# Mutating a nanobody against a small nuclear ribonucleoprotein

The target is a small nuclear ribonucleoprotein from Nitrososphaeria: MSSPNNQSTNILHGSLNKDILLKLKGKRTIKGKLKSFDQYMNLTLENATEIFEGDKTQEMGEIFIKGENIVIIATD

The starting binder is a nanobody (VHH): DVQLVESGGGLVQPGGSLRLSCAYSGSISGIVSMDWYRQAPGKERELVAGIDIGNSGYADSTNYADSVKGRFTISRDSAKNTVYLQMNSLKPEDTAVYYCNALRFLRGRVTNYWGQGTQVTVSS

Folding the sequences together gives this model.
């Protein structure tokens, strides 16, 4: 099993306990506080909120995101 | 704020081509995606094509509505702060106002910005 580039995990270290934005496959957008990650970019977010067109939102609480579904991680 | 200016719309015959441009400017730090939407009379606005801007080591990626796959191509010229939509093999059902949208994430805030739109008319 090949691992993602560990440079990506170094960037995420700076975002621990901060809000990040994820763009996922299927055109989904989620914002949440980064609680943990691993070398495969699997993430745990708390206070996660999914964002829809028209500024509609849905709170999702604490969620686990598999790295394979992530298209973008925006930090800071 | 982010400002979006669309151009390149017009009247074209079926089978023709147009290239739309969306110039983005202003506080562009934190833009994470740029999308083209369209809205035809009497219909809901729909996503046509999108580009997710690479960040933190990820490359840009693109996506398309099924109705335009193989005919439309979205691209970005980061040096010009412009996103393009190349539209080939145009059909009357492509007639719509086309809108550029930018999604920005900055200081924990998510904001959508919209242009005023450009009309594309495919005559029958």
């Amino acid at each position: 099993m090949s691992s993602p580039n560990n440079q990506s995990t170094n960037i995420l270290h700076g975002s621990l306990n901060k809000d990040i934005l994820l763009k996922l496959k299927g055109k989904r957008t989620i914002k949440g506080k980064l609680k943990s990650f691993d070398q495969y970019m699997n993430l745990t977010l708390e206070n996660a909120t999914e964002i829809f067109e028209g500024d509609k939102t849905q709170e999702m609480g604490e969620i686990f995101i598999k790295g394979e579904n992530i298209v973008i991680i925006a930090t800071d | 704020d982010v400002q979006l200016v669309e151009s390149g719309g017009g009247l074209v015959q079926p089978g023709g081509s147009l290239r739309l441009s969306c110039a983005y400017s202003g506080s562009i730090s934190g833009i994470v995606s740029m999308d083209w939407y369209r809205q035809a009379p009497g219909k809901e606005r729909e996503l046509v094509a999108g580009i997710d801007i690479g960040n933190s080591g990820y490359a840009d990626s693109t996506n398309y509505a099924d109705s335009v796959k193989g005919r439309f191509t979205i691209s970005r010229d980061s040096a010009k702060n412009t996103v393009y939509l190349q539209m080939n093999s145009l059909k009357p059902e492509d007639t719509a106002v086309y809108y550029c949208n930018a999604l920005r994430f900055l200081r924990g805030r998510v904001t959508n910005y919209w242009g005023q739109g450009t009309q594309v008319t495919v005559s029958s």

The site is mostly β-strand, with the target's hydrophobic L21, I51 and I72 lying among the charged K23, K27, K31 and E53. The nanobody's CDR3 covers the area around target L21 and K31, while CDR2 reaches target K23, I72 and the helix residue I11. The framework meets target K27 and E53.

All structures and binding outcomes here come from computational prediction, and none has been measured. Numbering runs sequentially along each chain, without an antibody scheme, and mutations are always in the binder.

## Round 1: D52->N + F105->R

In CDR2, D52 forms a salt bridge with target K23 and rests against I72. In CDR3, F105 nestles among target D19, I20, L21, K31, A74 and T75. Predicted binding is greatly reduced, and the nanobody can no longer be placed reliably. Either the lost negative charge or the lost aromatic ring could be responsible.

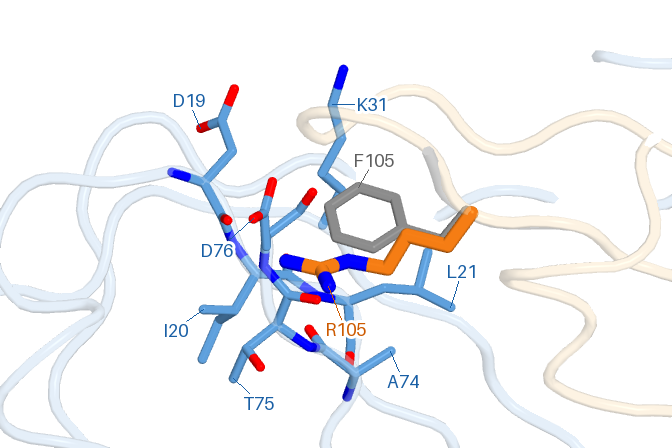
F105->R overlaid on the earlier pose, with the old side chain gray, the new one orange and target residues, including L21 and K31, blue. The close-ups each come from a single predicted structure, whose polar contacts are dashed; the text counts only contacts that most of the models share.

## Round 2: I53->S + F105->P

I53 in CDR2 only grazes target I72, whereas F105 fills the patch around target L21 and A74. The pair sharply reduces predicted binding, leaving no trustworthy model of the complex. Proline may distort CDR3, but its effect cannot be separated from the serine's.

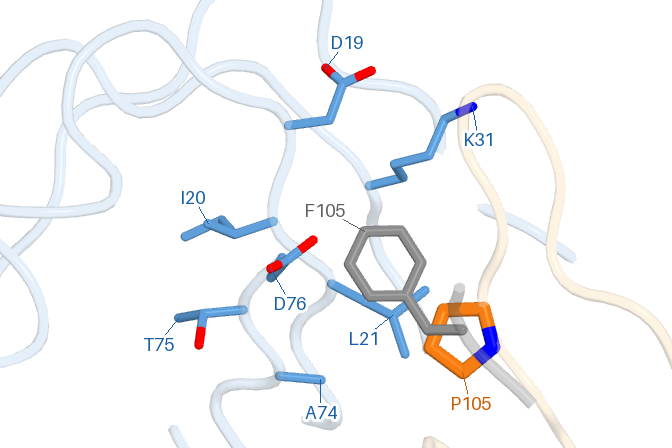
F105->P overlaid on the earlier pose, near target I20, L21 and A74.

## Round 3: F105->I

This time F105 changes alone, giving up the ring that lies against target L21 and K31. Predicted binding is again greatly reduced. No reliable arrangement emerges, which suggests that hydrophobicity alone is insufficient here.

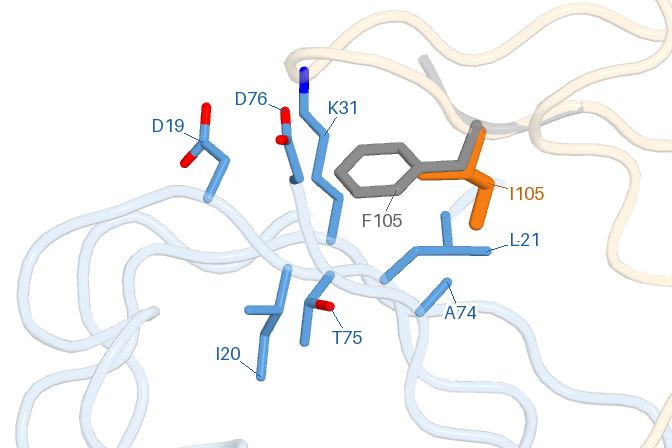
F105->I overlaid on the earlier pose, near target L21, K31 and A74.

## Round 4: S56->M

S56 in CDR2 sits against I11 of the target helix. With methionine, predicted binding is improved, and this becomes the running best. M56 contacts target S8, I11, L12 and I73 and makes a backbone hydrogen bond to S8. Nearby, binder N55 gains a hydrogen bond to the backbone of target I73, and binder Y58 meets target V71. The longer, nonpolar side chain probably helps seat the loop between helix and strand.

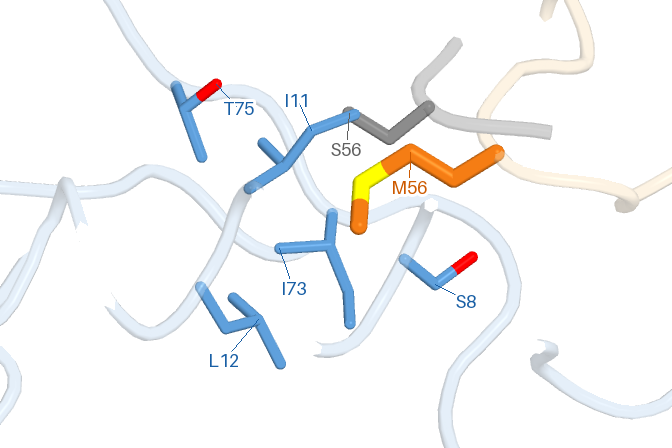
S56->M with target S8, I11, L12 and I73.

## Round 5: G108->N

G108 in CDR3 hydrogen-bonds through its backbone to target K31 and D76. Asparagine reduces predicted binding. It keeps those bonds and adds others to target D19 and K31, although binder Y58 loses target V71. The loop may favor a backbone shape that glycine adopts more easily.

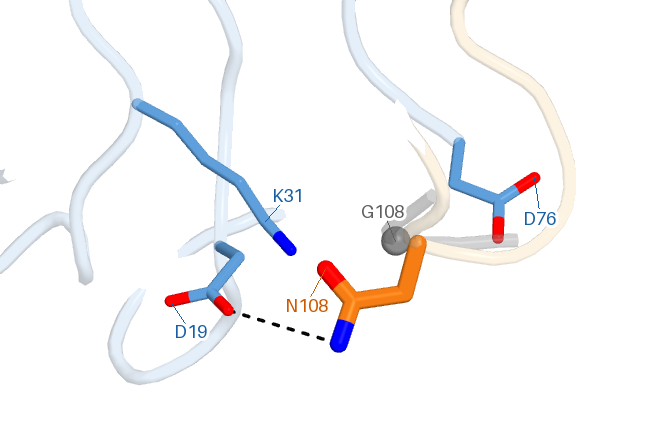
G108->N with target D19, K31 and D76.

## Round 6: D52->Y

In the running best, D52 pairs with both K23 and K27 of the target and touches I72. The result is a large reduction in predicted binding. Tyrosine lies against target K23, V71 and I72, but the salt bridges are gone, and binder Y58 loses target V71 and I73. Added bulk apparently cannot replace the charge pairing.

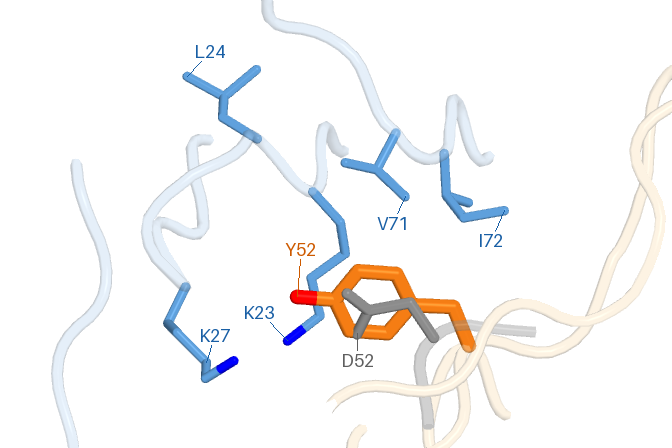
D52->Y with target K23, K27, V71 and I72.

## Round 7: D52->G + L106->V

D52 holds target K23 and K27, while L106 in CDR3 just brushes target D76. Predicted binding is strongly reduced. G52 retains only a faint contact with target I72, V106 behaves much as leucine did, and binder M56 and Y58 both lose contacts. The missing acid is the likelier cause, though neither mutation is isolated.

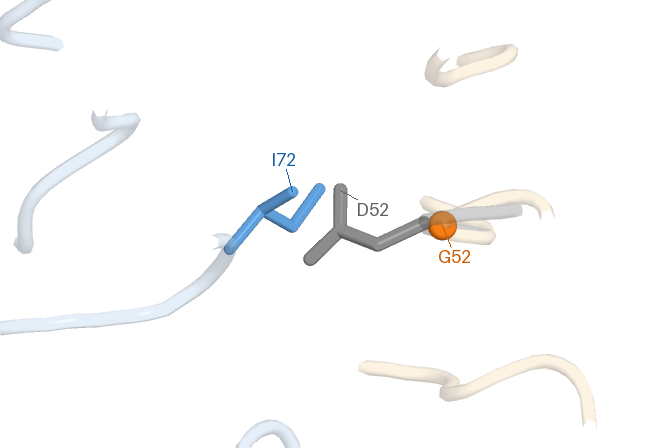
D52->G near target I72, with the old binder overlaid on the new pose.

## Round 8: Y58->L

Y58 in CDR2 leans on target V71 and I73. With leucine there, predicted binding is reduced. The new side chain scarcely reaches target V71, so it is probably too small to cover this surface as a ring does.

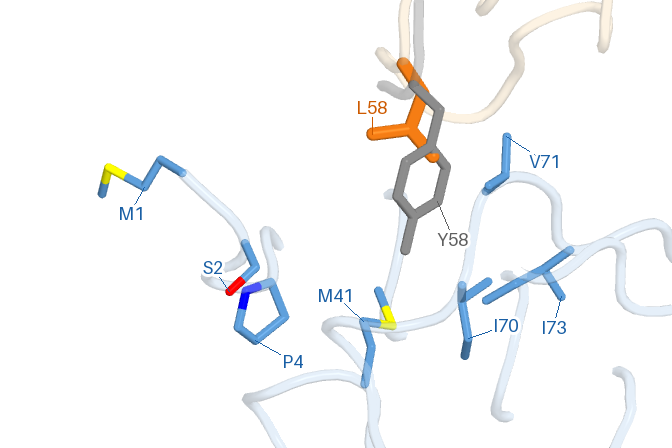
Y58->L with target M41, I70, V71 and I73.

## Round 9: F105->V

Valine replaces the ring that spans target D19 to L21 and reaches A74. Predicted binding is greatly reduced, and the docking becomes uncertain. A short, branched side chain presumably leaves much of the patch uncovered.

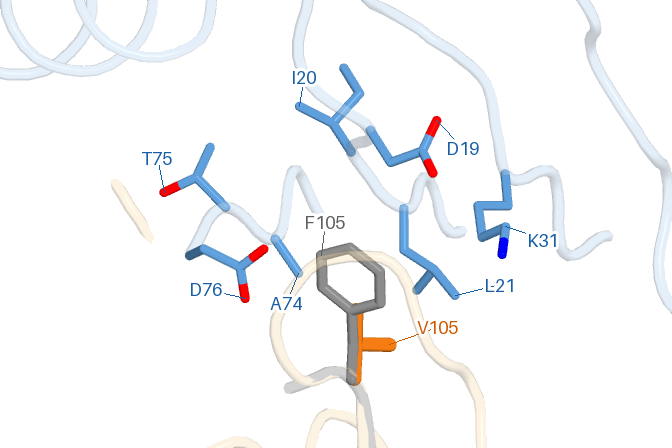
F105->V overlaid on the earlier pose, near target D19, L21 and A74.

## Round 10: F105->L

Leucine takes the place of F105 beside target I20, L21 and A74. This too brings a large reduction in predicted binding, with no dependable placement. Leucine lacks the β-branching of valine and isoleucine, so that feature alone is unlikely to explain the losses.

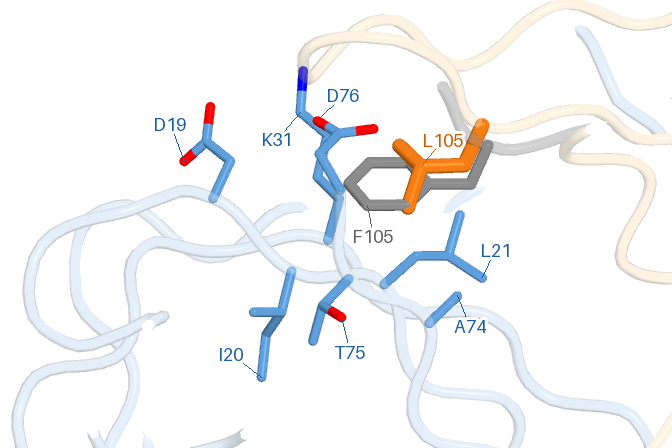
F105->L with target I20, L21 and A74.

## Round 11: F105->K

The target neighbors of F105 include the acidic D19 and the basic K31. Lysine severely reduces predicted binding. The complex is too uncertain to show contacts, but a flexible, charged chain seems a poor substitute for a flat ring.

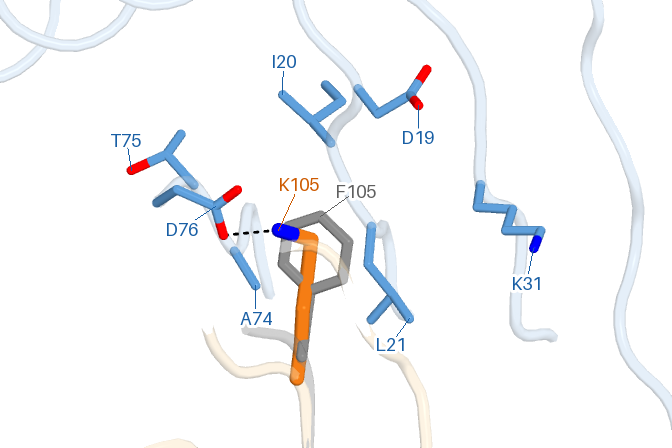
F105->K with target D19, K31 and D76.

## Round 12: D52->E

D52, which bridges target K23 and K27 and touches I72, is lengthened by a methylene. Predicted binding is improved, and E52 joins M56 in the running best. Glutamate keeps the salt bridges and lies against target K23, V71 and I72, although binder V110 loses target L21. The extra reach likely allows closer packing while preserving the charge.

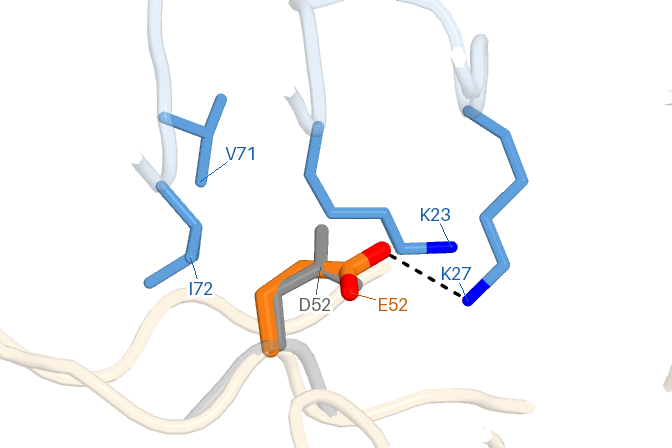
D52->E with target K23, K27, V71 and I72.

## Round 13: G57->V

G57 in CDR2 shares a main-chain hydrogen bond with target S3. Valine leaves predicted binding reduced. It only skims target S8 and I11, while binder M56 loses its bond to target S8 and its contact with L12, and binder Y58 loses target I70. The added bulk seems to unsettle its neighbors, despite a new hydrogen bond from binder S33 to target K23.

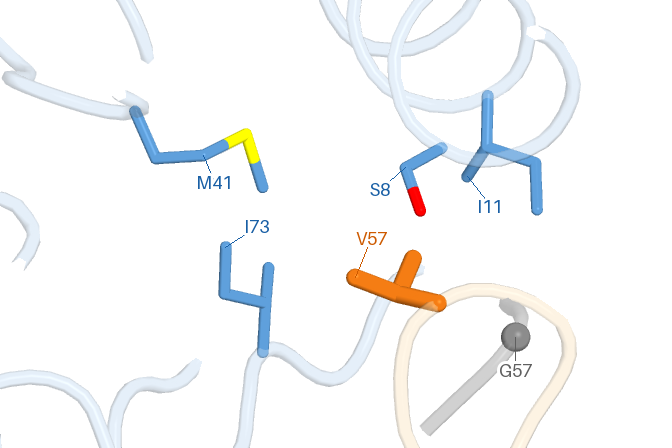
G57->V near target S8 and I11, with the old binder overlaid on the new pose.

## Round 14: M56->Q + V110->F

M56 contacts target S8, I11, L12 and I73, and V110 in CDR3 touches target I51. Together the mutations greatly reduce predicted binding. Q56 keeps only target I11, and binder N55 loses its bond to target I73, while F110 meets target K31 and I51. A looser CDR2 is a plausible cause, but the bulkier F110 may contribute.

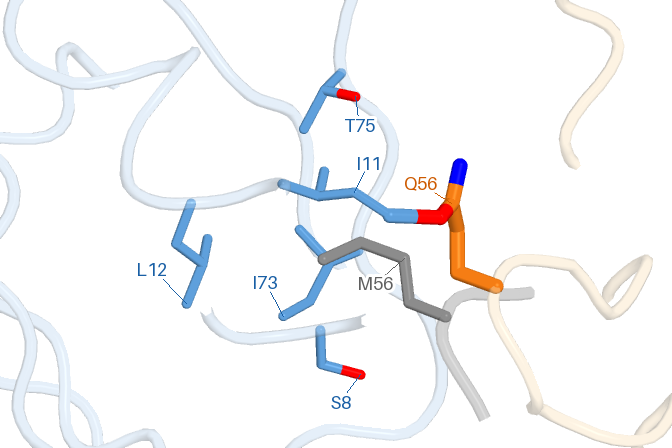
M56->Q with target S8, I11, L12 and I73.

## Round 15: G108->D

G108, whose backbone bonds to target K31 and D76, receives an acidic side chain. Predicted binding is reduced. The aspartate sits close to target D19 and D76, and the bond to D76 disappears. Repulsion probably plays a part, though the earlier asparagine result suggests that losing glycine is itself costly.

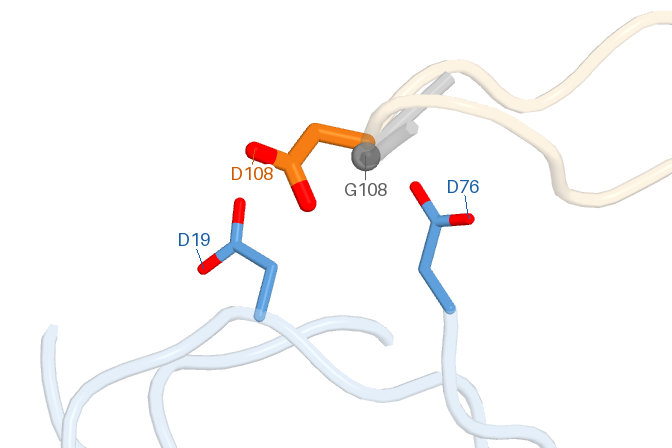
G108->D with target D19 and D76.

## Round 16: F105->M

Methionine replaces F105 on the patch running from target K31 across L21 to T75. The reduction in predicted binding is large. M105 still reaches target D19, I20, L21 and A74 but misses K31 and T75, and CDR2 loses contacts too. The breadth and rigidity of the ring appear to matter.

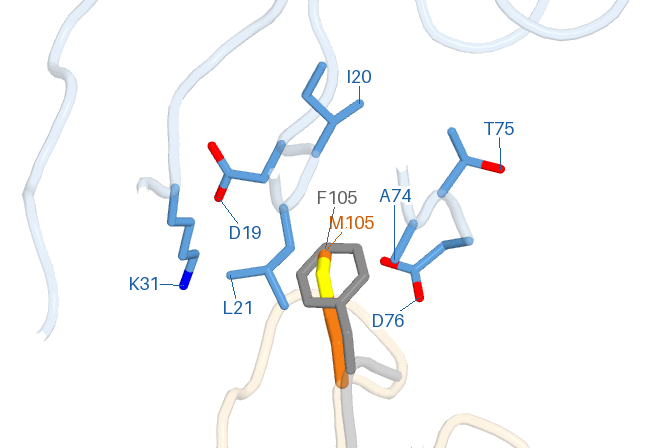
F105->M with target L21, K31, A74 and T75.

## Round 17: R107->K

R107 in CDR3 uses its backbone to hydrogen-bond to target D76. Predicted binding is essentially unchanged, and the running best keeps arginine. Lysine makes the same bond and carries the same charge, which probably explains the tolerance.

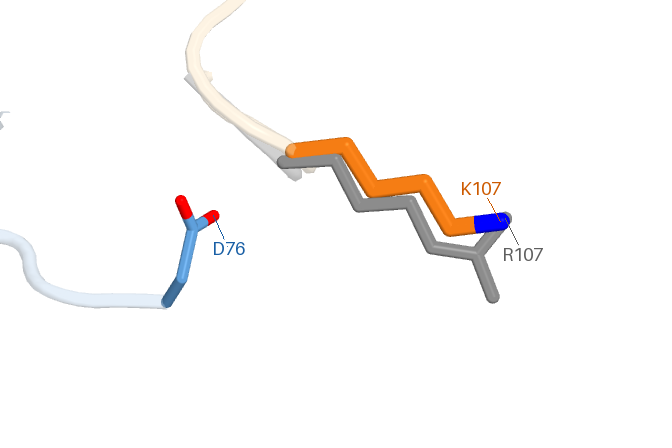
R107->K with target D76.

## Round 18: G50->D

G50 in CDR2 makes only glancing contact with target K27. Aspartate reduces predicted binding. It does form a salt bridge with that lysine, so the contacts do not explain the result. It may crowd a lysine already paired with binder E52.

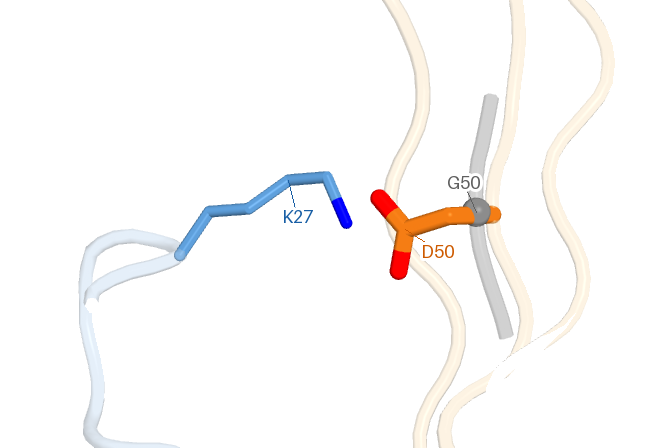
G50->D with target K27.

## Round 19: G57->V + Y58->F

G57 bonds to the backbone of target S3, and Y58 rests on target I70, V71 and I73. Predicted binding is improved, and both mutations enter the running best. V57 now lies against target Q7, S8 and I11, while binder M56 lets go of S8 and I11. F58 spreads across target M41 and I70 through I73.

Since V57 alone reduced predicted binding, removing the tyrosine hydroxyl makes the difference in this background, perhaps by letting the ring settle deeper. F58 is never tested alone, so whether it needs V57 is unknown.

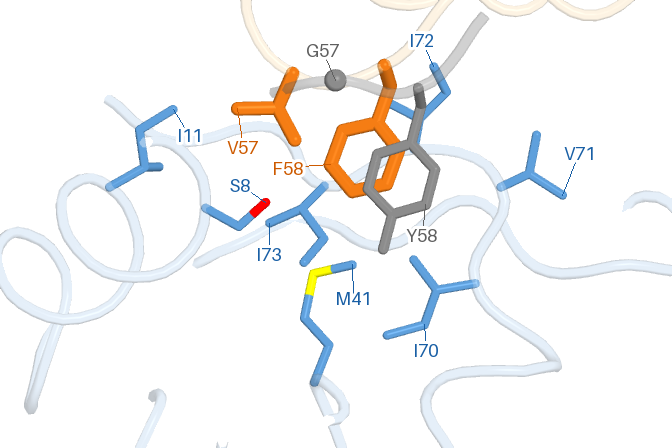
G57->V + Y58->F with target S8, I11, M41 and I70 through I73.

## The overall best design

The best design carries D52->E + S56->M + G57->V + Y58->F: DVQLVESGGGLVQPGGSLRLSCAYSGSISGIVSMDWYRQAPGKERELVAGIEIGNMVFADSTNYADSVKGRFTISRDSAKNTVYLQMNSLKPEDTAVYYCNALRFLRGRVTNYWGQGTQVTVSS

Its predicted binding is greatly improved over the start, and its interface is modelled with confidence.

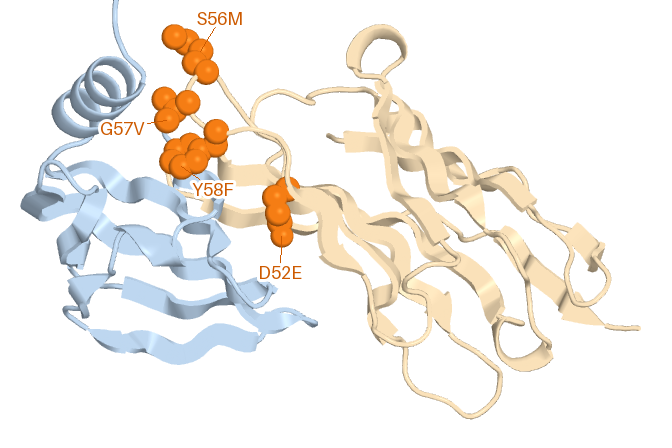
The final complex, with the target pale blue, the binder pale orange and side chains that differ from the start as orange spheres.

## What this target wants from a binder

In CDR3, the predictions favor phenylalanine at 105, covering the patch around target L21 and A74. No aliphatic or basic replacement tried comes close. They also favor glycine at 108, bonding through its backbone to target K31 and D76, while 107 accepts arginine or lysine.

In CDR2, they favor an acid at 52, preferably glutamate, to pair with target K23 and K27. Positions 56 to 58 do best as methionine, valine and phenylalanine, facing the target helix and the hydrophobic stretch from I70 to I73. Neighbors there should be judged together, since V57 is unfavorable beside Y58 yet belongs to the best design beside F58.

The predictions argue against removing the ring at 58 or 105, losing the charge at 52, or adding an acid at 50 or 108. As positions 50 and 108 show, an extra salt bridge or hydrogen bond does not by itself improve predicted binding.